Target, a xylose isomerase-like TIM barrel domain-containing protein from Herbaspirillum: MSPVLVAASAYGADLVRRVGHADLVHVVAAAGASGFEIRRELFNGAEDLPALRALLDQHKLYSVYSAPIEMFRADGKFDREQIETAMDEAQQIGARYLKVSLGHFSAASDLQSLLRFVSQAPVEVLLENDQTPQGGRLEPIVSFFSLCTGNGYAFGMTFDMGNWRWNGVDPELAARTLAPHVRYVHCKGVRDDKGRLKAVPLQAQDTDWQQPIAHFPKGILRAIEFPLVDSDLEEVTHRYVAMLAAV

Starting binder, a nanobody: EVQLQASGGGFVQPGGSLRLSCAASGANLRFYDKGWFRQAPGKEREFVSAIEGGSNGRHYYADSVKGRFTISRDNSKNTVYLQMNSLRAEDTATYYCAWSSTPNIRYSADYWGQGTQVTVSS

Backbone model:
Amino acid sequence: MSPVLVAASAYGADLVRRVGHADLVHVVAAAGASGFEIRRELFNGAEDLPALRALLDQHKLYSVYSAPIEMFRADGKFDREQIETAMDEAQQIGARYLKVSLGHFSAASDLQSLLRFVSQAPVEVLLENDQTPQGGRLEPIVSFFSLCTGNGYAFGMTFDMGNWRWNGVDPELAARTLAPHVRYVHCKGVRDDKGRLKAVPLQAQDTDWQQPIAHFPKGILRAIEFPLVDSDLEEVTHRYVAMLAAV
Amino acid sequence: EVQLQASGGGFVQPGGSLRLSCAASGANLRFYDKGWFRQAPGKEREFVSAIEGGSNGRHYYADSVKGRFTISRDNSKNTVYLQMNSLRAEDTATYYCAWSSTPNIRYSADYWGQGTQVTVSS
Repeated sequence: MSPVLVAASAYGADLVRRVGHADLVHVVAAAGASGFEIRRELFNGAEDLPALRALLDQHKLYSVYSAPIEMFRADGKFDREQIETAMDEAQQIGARYLKVSLGHFSAASDLQSLLRFVSQAPVEVLLENDQTPQGGRLEPIVSFFSLCTGNGYAFGMTFDMGNWRWNGVDPELAARTLAPHVRYVHCKGVRDDKGRLKAVPLQAQDTDWQQPIAHFPKGILRAIEFPLVDSDLEEVTHRYVAMLAAV
Repeated sequence: EVQLQASGGGFVQPGGSLRLSCAASGANLRFYDKGWFRQAPGKEREFVSAIEGGSNGRHYYADSVKGRFTISRDNSKNTVYLQMNSLRAEDTATYYCAWSSTPNIRYSADYWGQGTQVTVSS
């Protein structure tokens, strides 16, 4: 059975900001999940990160810390200050990974400053393909990993199967191309709703979402990143955890 | 190309101690989960111990070795250790180290060492 995380956004921003991540740890654990993805953008300002870590450790849950920040600024420079702040938070949480976006990467970008930073960092940084043009296109991401590998650094990736749709990238091609770098998978469906793309729950009988995962190592960490809408959050979470764990 | 070299096995009397080492080469693997498994003749490979990568650094032990074995790591040397104390005849096995990029080393691992023999006999 493969380990499944729940991204906090699955419970909706309003709920998470109202009750806080810590109050949801019990639901995630009771649902049989292996971990919880903590989302910085869902903080309400009352967070106690060491206390959150203690709860996660008590329940033996992995955590991933997701911060909506870019490694490379629009001018191509490494955004050290933002990444350092997020790294300190990830360390306080005890996160297995710090998940961030690529940003405005090009051949002129200061890759060496990033690599020096991550080589000494206490938490592994994962690049996620996001929905933006700068951070969700295949070529810049492939170029980034190629240059990291050429510099002797095995940079890891969060592969979001749904985000590729925002930039017209084939998720199967992306999975085949990027598989050596993938450490963690965000799972969601995507639907066009009145000209806007939206994340939707996966359907068990639809195997198209399973094809990208087949390129990754068995037992790769995978997360529910779609809305879990139900009056019984534990039951709905358990059902989708079981579905994702079986793939 | 990543390679794992396990060492430190040998012959020891019951109640004795051994320290196993597993060094990785070929990549920066300090964030990998690291573990030890063992296989006695005619038996399936079984989990012994693991240490998680990253800042958490949690340790796990099989019930049969808890309190007697201690896992540790030295990230600067890309090495994981298993200190085995109070050894018993039932600990006789080939010990394999395993390294995993994902936090599920019990389910699968990316790299395996060649093994080192531990024999506990009077």

The site spans the target's strand residues Tyr62 and Tyr97 and nearby loops and helices. In the binder's CDR1, Arg30 hydrogen-bonds to the target backbone at Val118, Ser119 and Ala121, and Asp33 forms a salt bridge with target Arg96. CDR2 meets target Arg53, Lys60 and Tyr62, while CDR3 reaches target Arg183, the Lys218 to Leu221 loop and the N-terminus.

Numbering is sequential along each chain and follows no antibody scheme. All structures and outcomes here are computed predictions, not measurements.

The first variant puts leucine in place of Phe31 in CDR1, and predicted binding moves downward. Phenylalanine lies against target Pro122, Val123 and Glu124, with its backbone bonded to target Arg96. The leucine variant cannot be placed reliably, suggesting that this patch prefers a broad, flat ring.

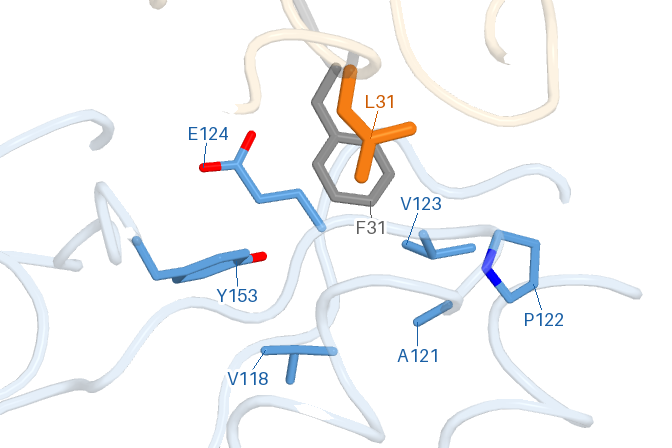
Leucine (orange, new) in place of Phe31 (gray, old), with target residues including Pro122, Val123 and Glu124 in blue. Throughout, dashed lines are the polar contacts of just the one model drawn; the text follows the consensus of the predictions, so the two can differ.

Isoleucine in place of Pro103 in CDR3 is a predicted improvement and is carried forward. It keeps proline's packing against target Tyr62 and Leu221 and adds Tyr97. The larger hydrophobic surface apparently outweighs losing a backbone hydrogen bond to target Tyr62 and contacts made by binder Thr102, Tyr107 and Ser108.

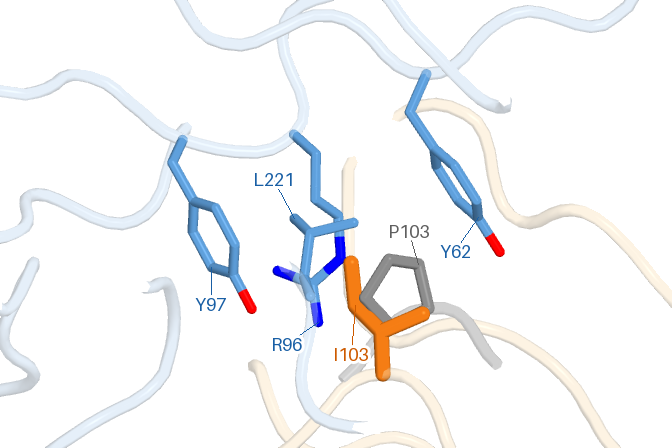
Isoleucine in place of Pro103, with target Tyr62, Tyr97 and Leu221.

For tyrosine in place of Glu52, serine of Gly53, aspartate of Asn56 and lysine of Arg58, predicted binding is sharply down. The original CDR2 side chains hydrogen-bond to target Tyr62, Arg53 and the Lys60 backbone. No dependable structure emerges for the variant, and no single mutation can be blamed.

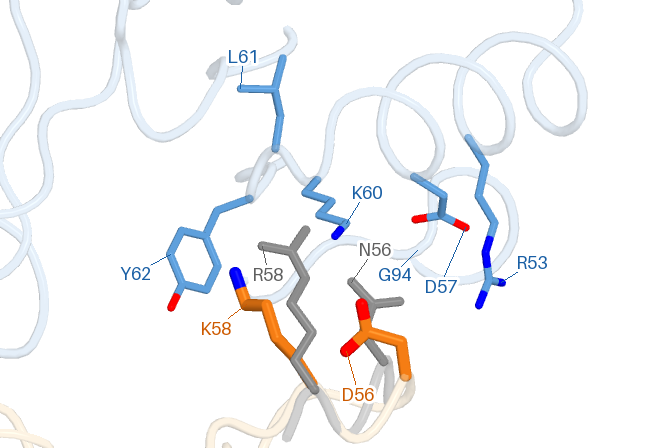
Binder mutations Lys58 and Asp56, laid onto the earlier pose, with target Arg53, Lys60 and Tyr62.

Putting aspartate in place of Glu52, tyrosine of Arg58, glycine of Asn104 and glutamate of Arg106 is predicted to strengthen binding, and all four are kept. The shorter Asp52 trades a hydrogen bond to target Tyr62 for a salt bridge with target Arg96. Tyr58 spreads across target Asp57, Lys60, Leu61 and Tyr62, hydrogen-bonding to Asp57 and the Leu61 backbone. Gly104 gives up asparagine's hold on target Pro3 and Gly219, and position 106 has no lasting contact either way. CDR2 plausibly supplies the gain, though no mutation is isolated.

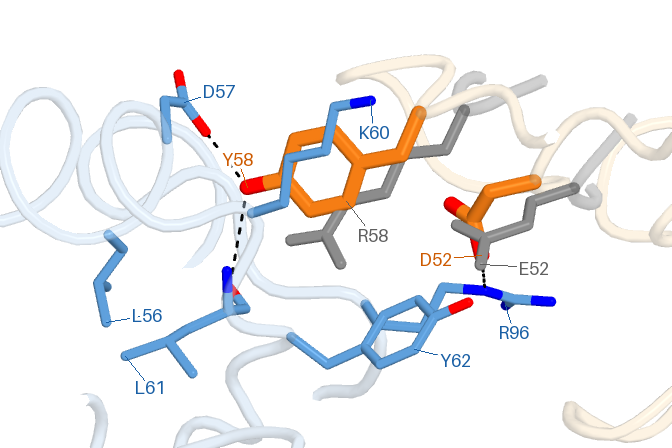
Binder mutations Tyr58 and Asp52, with target Asp57, Tyr62 and Arg96.

Versus the best design so far, a variant with glutamate in place of both Tyr58 and Thr102, and tyrosine in place of Gly104, is predicted to bind far worse. Its placement is uncertain. Replacing a packed ring with a negative charge near target Asp57 may contribute.

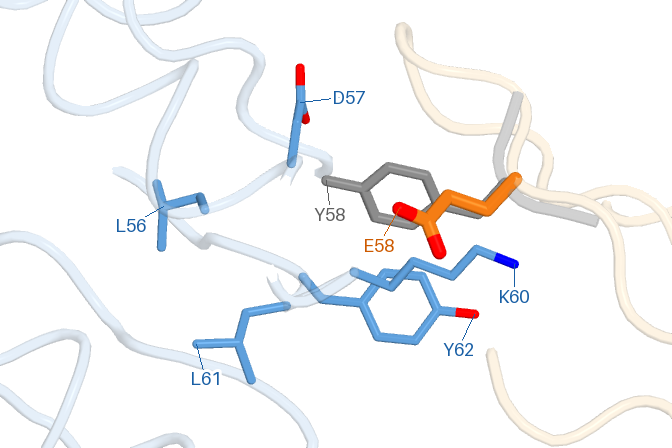
Glutamate in place of Tyr58, laid onto the earlier pose, with target Asp57 and Lys60.

When arginine in place of Tyr58 is modeled alone, the complex is strongly destabilized. Arginine makes only a hydrogen bond to the target's Lys60 backbone, and binder Asp52, Asn56 and His59 also lose contacts. This reversion suggests that the ring helps seat the whole of CDR2.

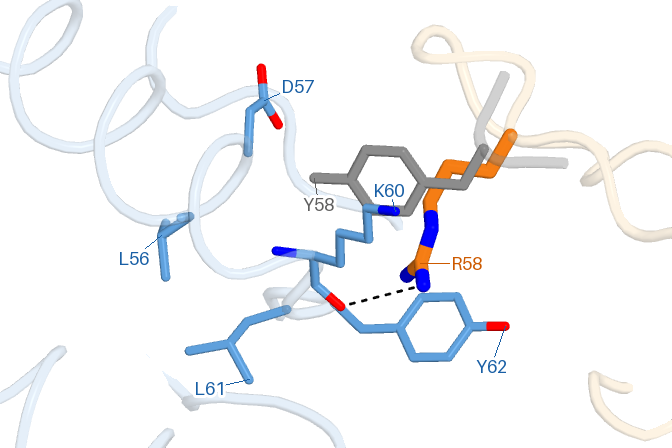
Arginine in place of Tyr58, with target Asp57, Lys60 and Tyr62.

With threonine in place of Arg30, arginine of Phe31, tryptophan of Gly53 and leucine of Tyr107, predicted binding heads steeply downward. The model finds no convincing arrangement. Removing Arg30's hydrogen-bonding group along with Phe31's ring could undo CDR1's grip, but the four effects cannot be separated.

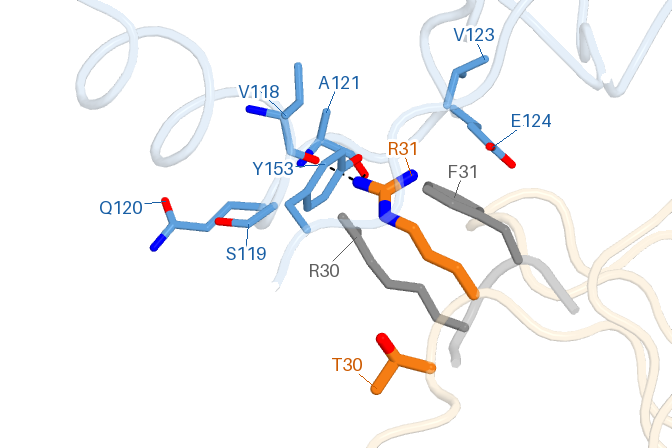
Binder mutations Arg31 and Thr30, with target Val118, Ser119 and Glu124.

Tyrosine in place of Gly53 is a large predicted setback. Glycine only grazes target Arg96, whereas tyrosine rests on it and bonds to its backbone. New hydrogen bonds appear nearby too, but target Arg96 loses its salt bridge with binder Asp52 and its bond to the binder's Phe31 backbone. The added bulk seems to displace more valuable interactions than it creates.

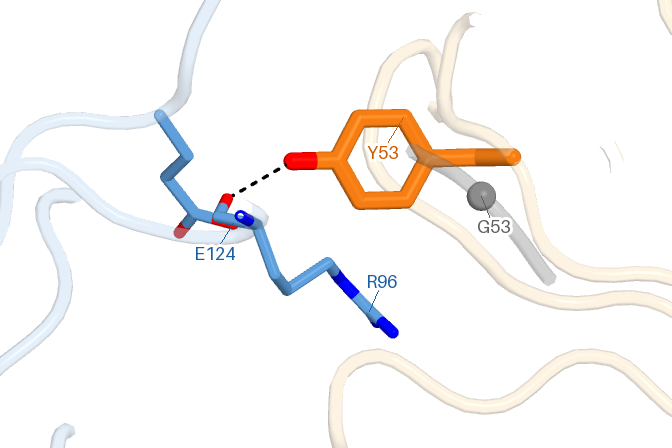
Tyrosine in place of Gly53, with target Arg96 and Glu124.

The call for aspartate in place of Arg30, leucine of Asn56, glycine of Ser101 and methionine of Thr102 is that computed binding falls greatly. The new contacts are unresolved. Aspartate cannot donate hydrogen bonds as arginine does, and leucine cannot reproduce asparagine's bonds to target Arg53, Asp57 and Gly94, so either could contribute.

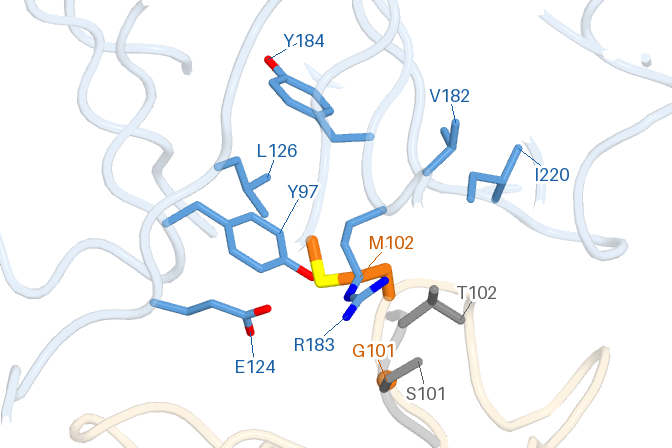
Binder mutations Met102 and Gly101, laid onto the earlier pose, with target Arg183 and Ile220.

Putting threonine in place of Asn28, lysine of Ser101 and isoleucine of Thr102 leaves predicted binding about unchanged, and none is kept. Position 28 hardly engages the target. Lys101 brings a like charge close to target Arg183, while Ile102 keeps contact with that arginine and adds target Pro217. Repulsion and extra packing may cancel.

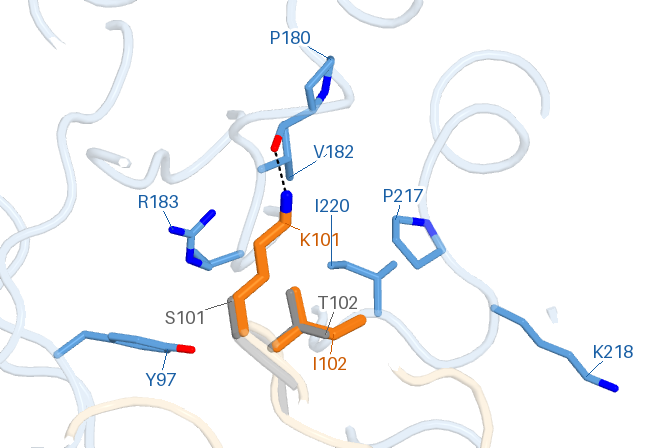
Binder mutations Ile102 and Lys101, with target Arg183 and Pro217.

Against the best design so far, a variant with lysine in place of Arg30, serine of Asp52 and alanine of Ser101 is expected to bind much worse. It settles into no clear position. The changes look mild, but serine cannot form a salt bridge with target Arg96, and lysine lacks arginine's broad array of hydrogen-bond donors.

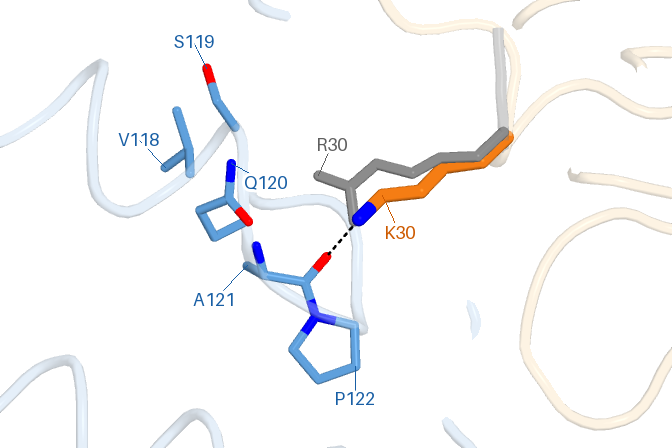
Lysine in place of Arg30, with target Val118, Ser119 and Ala121.

When serine in place of Gly54 is modeled, the complex is greatly destabilized and its geometry becomes uncertain. Glycine merely brushes target Arg96, so contacts do not explain the loss. CDR2 may need a backbone shape that glycine adopts more easily.

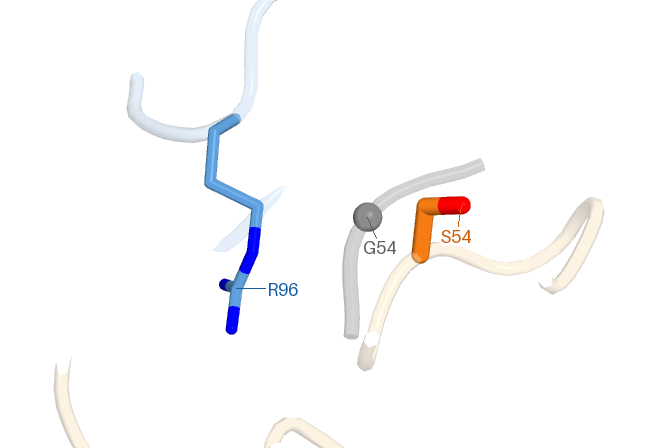
Serine in place of Gly54, with target Arg96.

With glutamate in place of Asp52, histidine of Ile103 and phenylalanine of Tyr107, the predicted direction for binding is sharply downward. Glu52 and His103 both hydrogen-bond to target Tyr62, but position 52's salt bridge to target Arg96 disappears, Phe107 loses target Met1, and binder Asn56 and Tyr58 release target Asp57. The new bonds apparently cannot compensate.

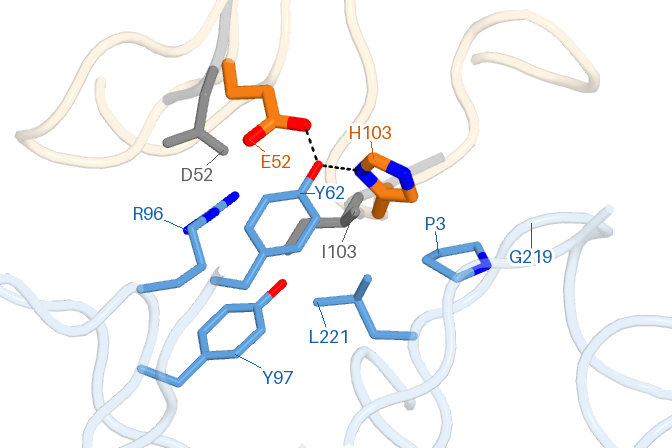
Binder mutations His103 and Glu52, with target Tyr62, Arg96 and Leu221.

Tryptophan in place of Phe31, with serine in place of both Asp52 and Asn56, is a major predicted setback. No trustworthy complex results. The serines remove a charge and shorten CDR2's polar reach, so this variant cannot show whether position 31 tolerates a larger ring.

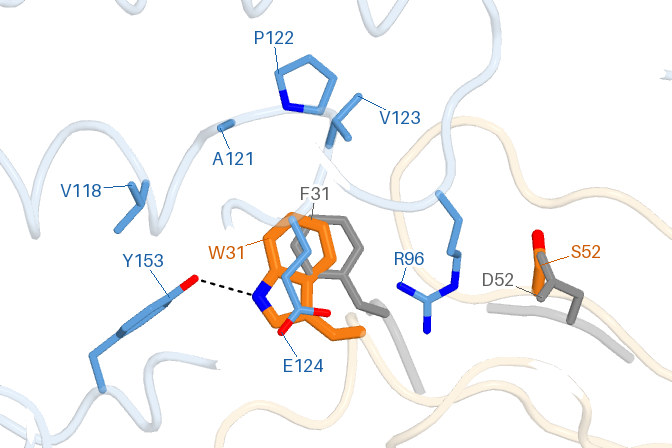
Binder mutations Trp31 and Ser52, with target Arg96, Pro122 and Glu124.

For glycine in place of Phe31, alanine of Tyr58 and tyrosine of Ser108, predicted binding is far down, with no well-defined binding mode. Two packed rings are removed, probably at a cost that a new ring cannot repay where serine only skims target Pro217 and Lys218.

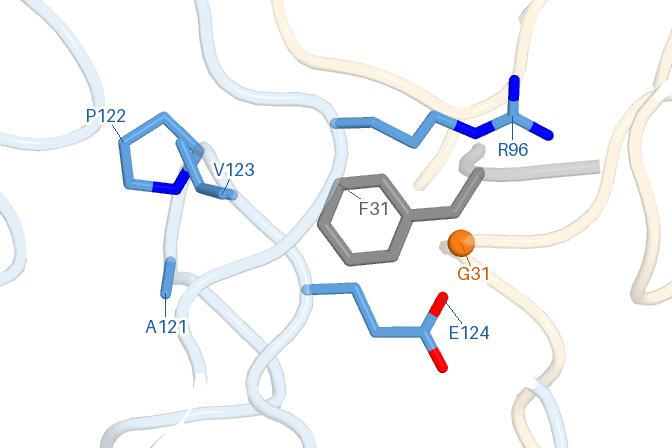
Glycine in place of Phe31, with target Pro122, Val123 and Glu124.

Leucine in place of Ser101 greatly weakens predicted binding. It still lies against target Arg183, but the backbone hydrogen bond to that residue is gone, perhaps because the loop shifts. That explanation is incomplete, since the earlier Lys101 variant also lacks the bond yet holds level alongside its other mutations.

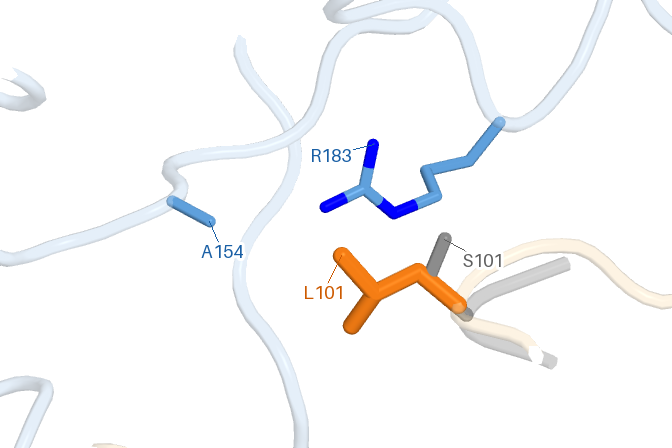
Leucine in place of Ser101, with target Ala154 and Arg183.

Versus the best design so far, a variant with phenylalanine in place of Tyr58, lysine of Gly104 and leucine of Tyr107 is predicted to bind better, and all three are kept. Phe58 retains tyrosine's packing without its hydrogen bonds, suggesting that the ring matters more than the hydroxyl. Lys104 reaches target Pro3, and Leu107 stays on target Lys218 and Gly219 while leaving Met1. Binder Tyr60 gains contact with target Lys60, and binder Thr102 with target Ile220, while binder Ile103 loses target Arg96. The credit belongs to the set.

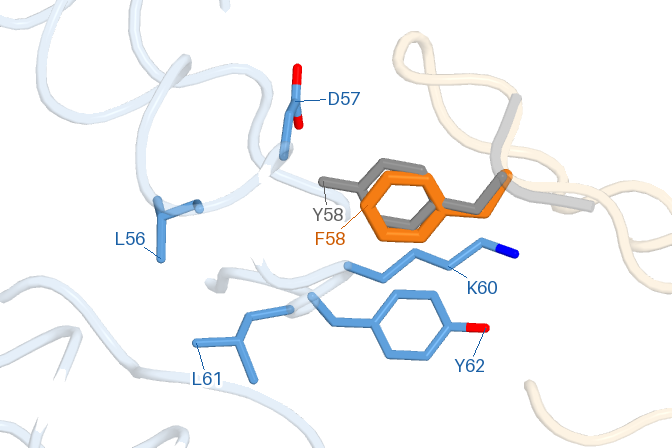
Phenylalanine in place of Tyr58, with target Asp57, Lys60, Leu61 and Tyr62.

This is the best design overall, carrying Asp52, Phe58, Ile103, Lys104, Glu106 and Leu107. Its interface is modeled confidently, and its predicted binding is far better than the starting nanobody's.

Its sequence: EVQLQASGGGFVQPGGSLRLSCAASGANLRFYDKGWFRQAPGKEREFVSAIDGGSNGFHYYADSVKGRFTISRDNSKNTVYLQMNSLRAEDTATYYCAWSSTIKIELSADYWGQGTQVTVSS

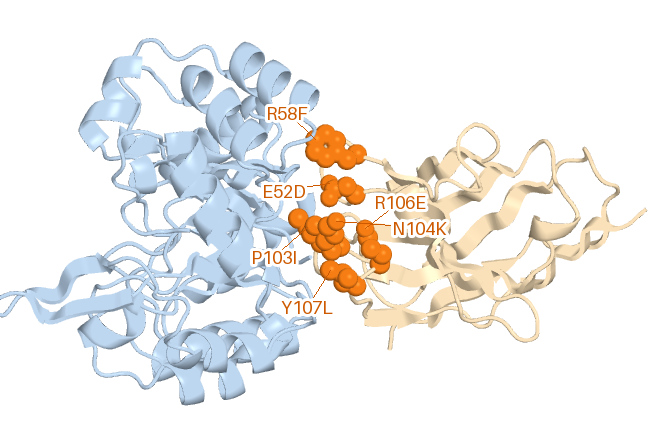
The final complex, with the target pale blue, the binder pale orange and the mutated side chains as orange spheres.

The predictions favor a binder with aromatic rings at two positions: phenylalanine at 31 against target Pro122 to Glu124, and phenylalanine or tyrosine at 58 across target Asp57 and Lys60 to Tyr62. They also favor hydrophobic isoleucine at 103 against target Tyr62 and Leu221, and aspartates at 33 and 52 paired with target Arg96. Arginine at 30 and serine at 101 supply hydrogen bonds worth keeping, although positions 30 and 52 are only ever mutated in combination, and 33 not at all.

They argue against leucine at 31 or 101, arginine at 58, and replacing the glycines at 53 and 54. Above all, they disfavor adding contacts at the expense of the existing network around target Arg96.